Shaping a minibinder against phosphorylated carbohydrates phosphatase

The surface of phosphorylated carbohydrates phosphatase covered by this binder has two characters. On one side, helices present a hydrophobic patch edged with polar and charged side chains. On the other, loops offer serines and exposed backbone for hydrogen bonding. A helical minibinder of 64 residues lies across both.

The target sequence is: MKKSINKGSIKAAIFDMDGLLIDSEHIIMQACIKAAQQVGITYTQAEYVELIGRAGPDAARIMIEQLGGVSNFNLVMQGLDAQLAERNNVFPLKHGALPLLKHYQANGIICSVASSSPTHHITHRLSHVGVFDYFSHITSGQEVTNGKPNPDIYLLAVKKLGLNVEECIAFEDSETGARAAIAAGLKVVVVPDLKQPSDYVRDNCHQIVASLHDWLI

The starting binder is: LFERLKRIAGAFSGSEFGREFYRFLDALEEALRSGRASPRARRIRDLDDVYLLWIEEAEERRRR

All structures and outcomes here are computed predictions, and none has been tested by experiment. Each mutant is made from, and compared with, the best design so far, called the reference.

The first mutant changes binder Glu20 to Leu. This glutamate, in helix 2, hydrogen bonds to the backbone of target Gly56. The mutant ranks far lower than the starting design. Leucine only grazes target Gly56 and Pro57, and contacts disappear elsewhere too. A likely reason is that a hydrocarbon side chain leaves the target's backbone without its polar partner.

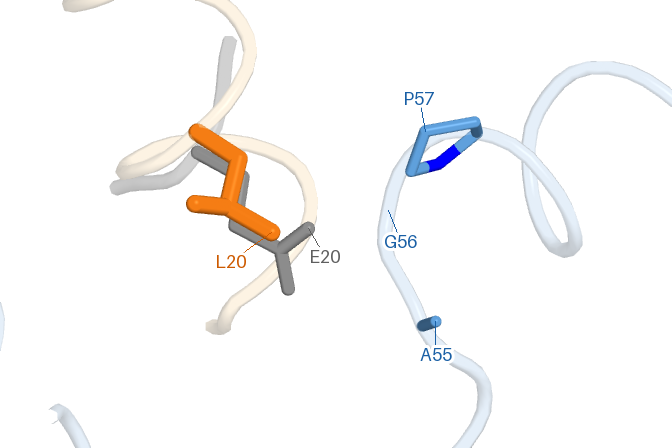
Binder Glu20 to Leu beside target Gly56 and Pro57, with the old side chain in gray, the new one in orange and target residues in blue. The close-ups each come from a single predicted structure, whose polar contacts are dashed; the text counts only contacts that most of the models share.

The next mutant combines Glu20 to Gln with Ala58 to Gly, in helix 4. The old residues meet target Gly56 and Pro57, respectively. The pair is predicted to be neutral, and the reference stays. Glutamine bonds to the backbone of target Arg54 and Gly56, while glycine hardly reaches Pro57. This suggests that hydrogen bonding matters more than charge at position 20.

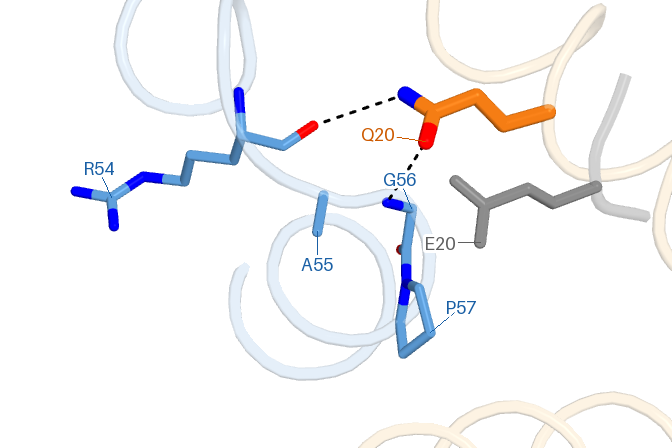
Binder Glu20 to Gln, with target Arg54, Ala55, Gly56 and Pro57.

In helix 1, binder Ile8 rests against target Met77 and Asp81. Changing Ile8 to Ala is predicted to diminish binding sharply. Alanine merely brushes Asp81, and binder Arg4 and Arg7 lose their salt bridges to that residue. The larger hydrophobic side chain probably helps seat the whole helix.

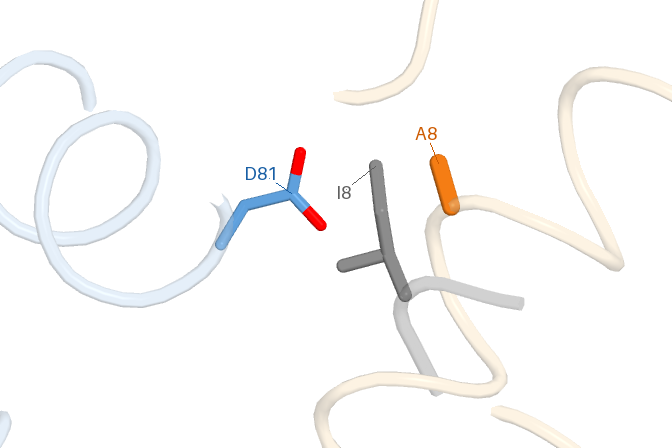
Binder Ile8 to Ala near target Asp81, with the old binder laid onto the new pose.

Gly10 to Leu and Asp48 to Glu come together. The glycine's backbone, in helix 1, bonds to target Arg125, while the aspartate, in helix 4, touches target Val70 and bonds to Ser71 and Asn74. This mutant ranks higher and becomes the reference. Leu10 gives up the Arg125 bond but lies against target Pro118 and His121. Glu48 keeps the aspartate's neighbors, though it bonds only to Ser71. The surface newly covered by leucine may explain the gain, but neither substitution is tested alone.

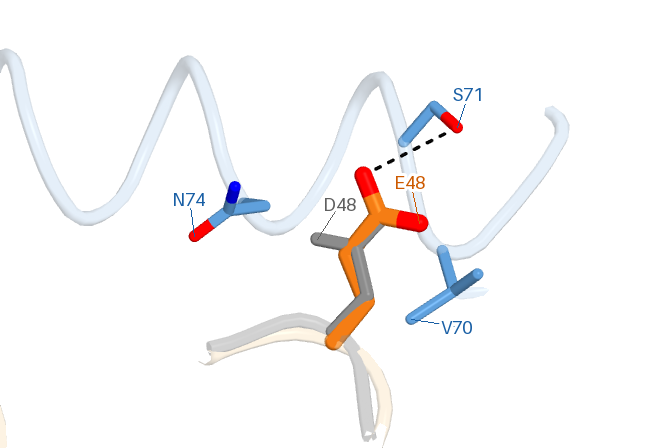
Binder Asp48 to Glu, with target Val70, Ser71 and Asn74.

Glu20 to Leu now returns on the new reference, again replacing the binder's hydrogen bond partner for target Gly56. It is predicted to destabilize the complex and is dropped. Leucine once more makes only glancing contact, which supports the idea that this position needs a polar group.

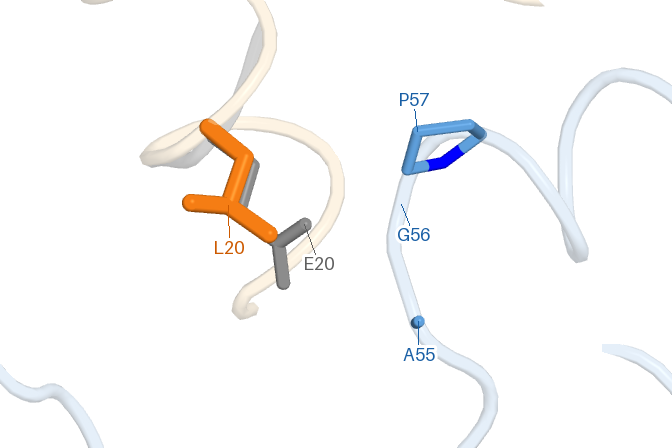
Binder Glu20 to Leu, with target Ala55, Gly56 and Pro57.

Binder Ala11, in helix 1, sits just within reach of target Ile28, Leu80, Leu84, Asn89 and Arg125. Changing Ala11 to Ile is predicted to boost binding, and the substitution is carried forward. Isoleucine presses against target Ile28, Leu80, Asp81 and Leu84, apparently filling a largely hydrophobic hollow that alanine leaves open.

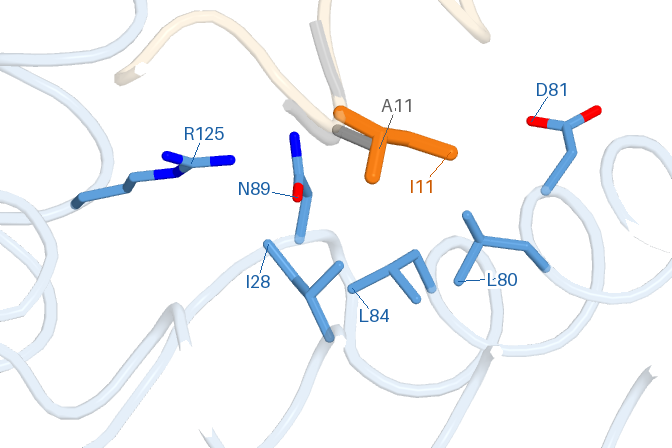
Binder Ala11 to Ile among target Ile28, Leu80, Asp81 and Leu84.

Next, Leu10 to Asn replaces the binder side chain covering target Pro118 and His121. The ranking is about the same, so leucine stays. Asparagine retains the His121 contact, and binder Ser13 gains a hydrogen bond to that histidine. Position 10 seems not to require a hydrophobic residue.

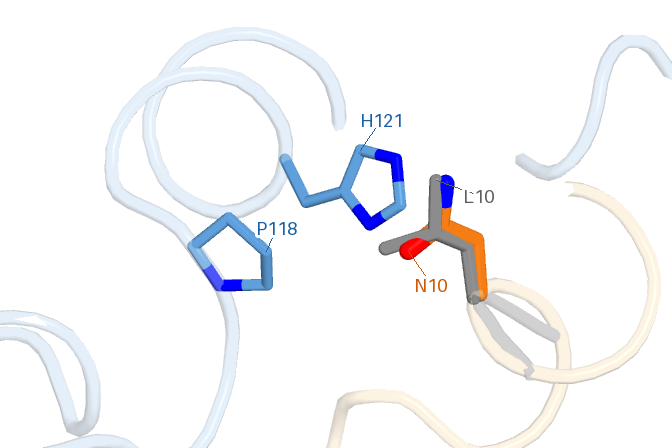
Binder Leu10 to Asn beside target Pro118 and His121.

In helix 4, Leu47 to Glu is paired with Trp54 to Phe. The leucine leans on target Asn74 and Gln78, and the tryptophan on target Gly56, Pro57 and Ala60. Together they are predicted to stabilize the complex, and both enter the reference. Glu47 hydrogen bonds to Asn74 and Gln78, while Phe54 covers the same residues as before with a smaller ring. Giving the target's amides a polar partner plausibly helps, although the credit cannot be divided between the substitutions.

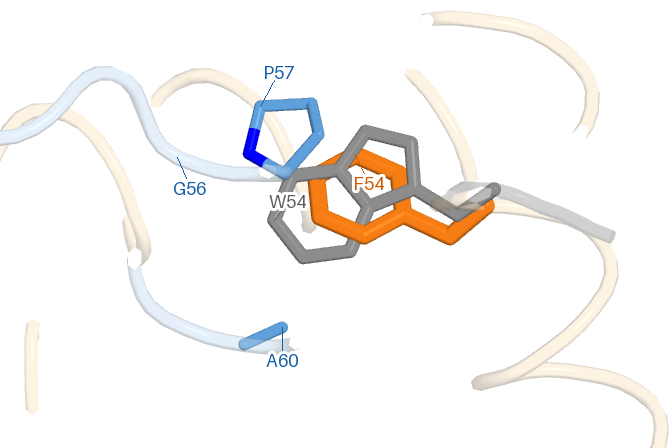
Binder Trp54 to Phe, with target Gly56, Pro57 and Ala60.

Another helix 4 mutant changes Tyr51 to His and Leu52 to Tyr, whose old side chains contact target Phe73 and Val70, respectively. It ranks lower and is set aside. Each new residue touches the same partner as its predecessor, so the contacts do not explain the result.

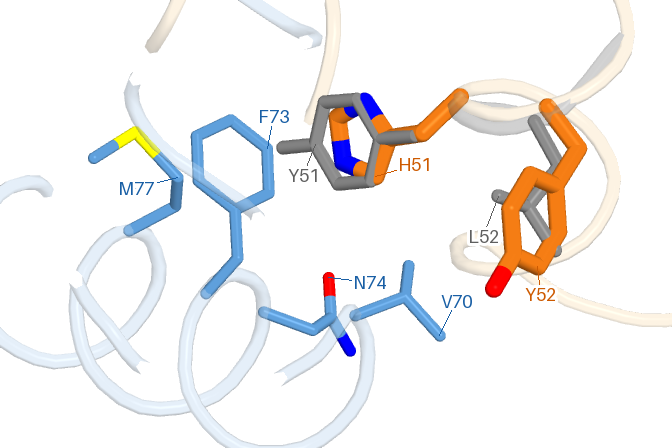
Binder Tyr51 to His and Leu52 to Tyr, with target Val70, Phe73, Asn74 and Met77.

Back in helix 1, Arg7 to Glu accompanies Ile11 to Val. The arginine forms a salt bridge with target Asp81, and the isoleucine nestles among target Ile28, Leu80 and Leu84. The combination is predicted to be deleterious. Glu7 puts a negative charge near Asp81, while Val11 loses both the Ile28 contact and a backbone hydrogen bond to target Arg125. Repulsion and a looser fit could each contribute.

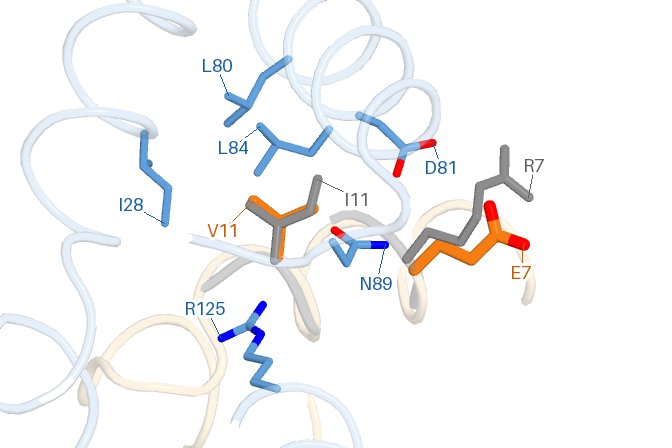
Binder Arg7 to Glu and Ile11 to Val, with target Ile28, Leu80, Asp81 and Leu84.

In the same helix, Arg4 to Lys comes with Leu10 to Glu. At this stage the arginine lies along target Gln78 and Asp81, and the leucine on Pro118 and His121. Predicted binding is essentially unchanged, and neither substitution is kept. Lys4 finds no lasting partner, while Glu10 still touches His121. Both positions appear fairly tolerant.

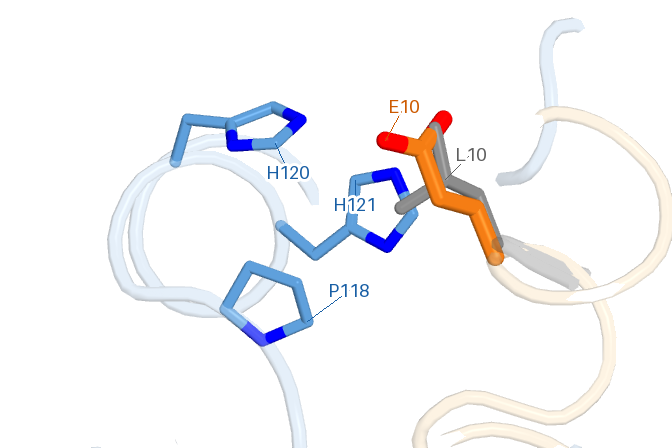
Binder Leu10 to Glu near target Pro118, His120 and His121.

Glu16 to Trp and Glu48 to Ala alter separate parts of the interface. Binder Glu16, in helix 2, touches target Gly147, while Glu48 contacts target Val70, Ser71 and Asn74. This mutant ranks far lower, and it cannot be placed reliably on the target, so there are no new contacts to read. Crowding at the target loop or loss of the Ser71 hydrogen bond might be responsible.

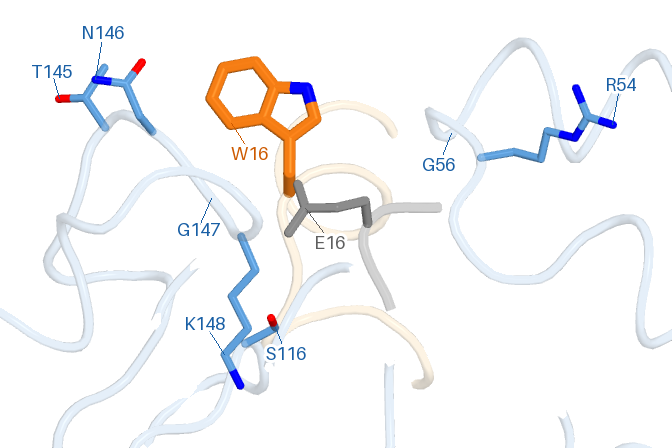
Binder Glu16 to Trp, laid onto the earlier design's pose, near target Ser116, Gly147 and Lys148.

Arg4 to Tyr is then combined with Tyr51 to Gln, replacing the binder residues that meet target Gln78 and Asp81 in one case and Phe73 in the other. The prediction is a strongly destabilized complex. Tyr4 bonds to the backbone of Gln78 and touches Asp81, while Gln51 retains Phe73 and bonds to target Asn74. However, binder Glu47 loses its bond to Gln78. The new hydrogen bonds may not compensate for this, or for the missing aromatic ring at position 51.

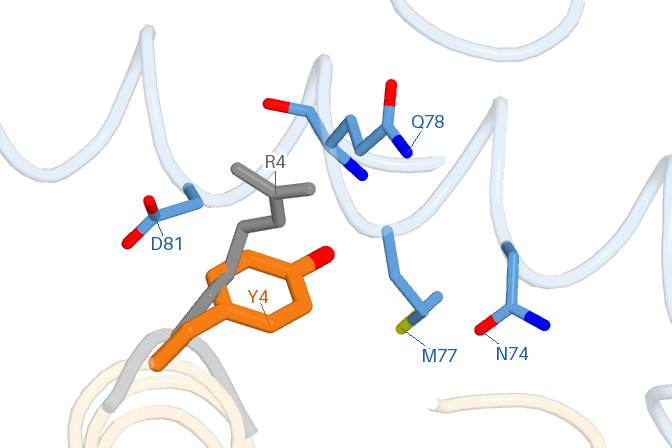
Binder Arg4 to Tyr, with target Asn74, Met77, Gln78 and Asp81.

Another mutant makes Ile8 to Asn and Leu52 to Phe, where the old side chains sit against target Met77 and Val70, respectively. It is predicted to diminish binding greatly. Asn8 still touches Met77 and bonds to its backbone, and Phe52 stays on Val70. As with alanine, losing hydrophobic bulk at position 8 is a likely cost, though the ring at position 52 may share the blame.

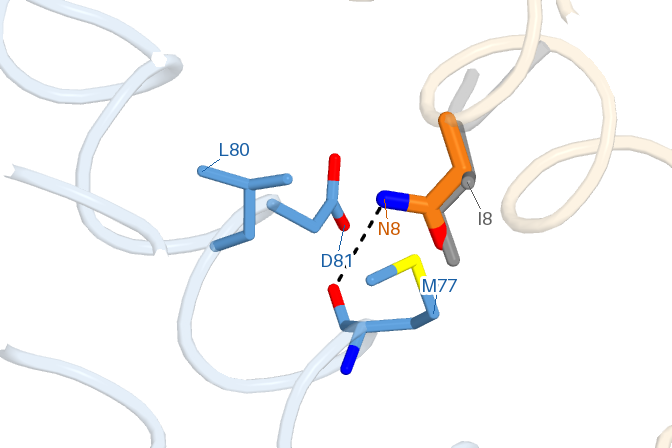
Binder Ile8 to Asn beside target Met77, Leu80 and Asp81.

Arg23 to Lys, in helix 2, is paired with Tyr51 to Lys. The arginine only skims target Thr145, while the tyrosine rests on target Phe73. The pair is predicted to be highly deleterious, and no dependable bound arrangement emerges. A charge in place of a ring beside Phe73 is the more plausible cause, but that substitution is not isolated.

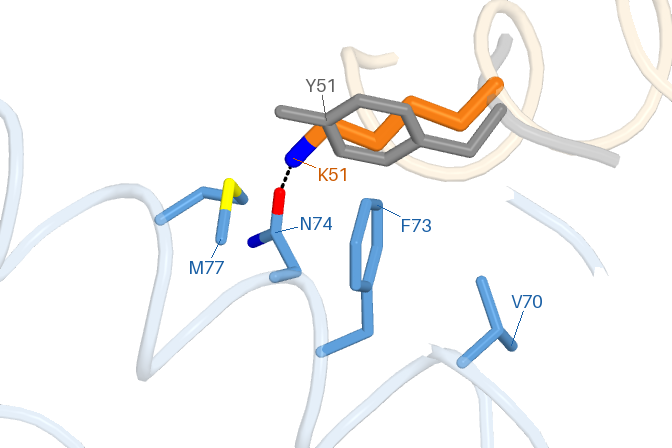
Binder Tyr51 to Lys, with target Val70, Phe73, Asn74 and Met77.

The best design carries Gly10 to Leu, Ala11 to Ile, Leu47 to Glu, Asp48 to Glu and Trp54 to Phe. It ranks far higher than the starting binder, and its interface is predicted with confidence.

Its sequence is: LFERLKRIALIFSGSEFGREFYRFLDALEEALRSGRASPRARRIRDEEDVYLLFIEEAEERRRR

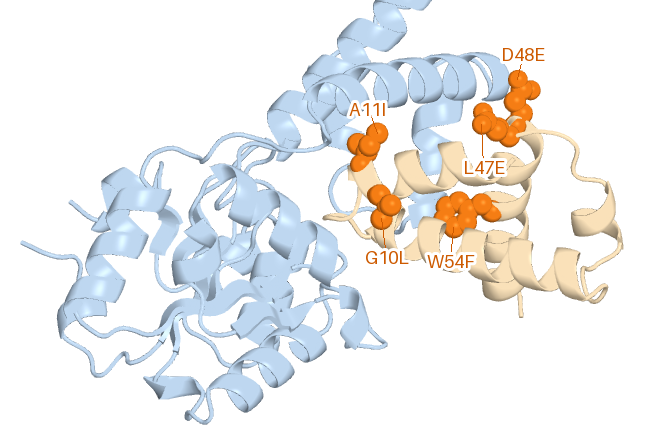
The whole complex, with the target in pale blue, the binder in pale orange and side chains that differ from the start as orange spheres.

Against this target, the predictions favor a hydrophobic face on binder helix 1, with Ile8, Ile11 and the unvaried Phe12 covering target Ile28, Met77, Leu80 and Leu84. Single substitutions support isoleucine over alanine at both 8 and 11. On helix 4, the favored set is Tyr51 against target Phe73, Leu52 against Val70 and Phe54 over Gly56, Pro57 and Ala60, though that evidence comes from paired substitutions.

Around this core, the predictions favor matched polar groups: glutamate or glutamine at binder position 20 for the backbone of target Gly56, arginine at 7 for Asp81, and glutamates at 47 and 48 for Ser71, Asn74 and Gln78. Position 10 accepts varied side chains, and position 4 tolerates lysine. The clearest things to avoid are leucine at 20 and alanine at 8. Paired mutants also caution against a negative charge at 7, a polar residue at 8, a shorter side chain at 11, tryptophan at 16, alanine at 48, polar or charged replacements for Tyr51 and aromatic rings at 52.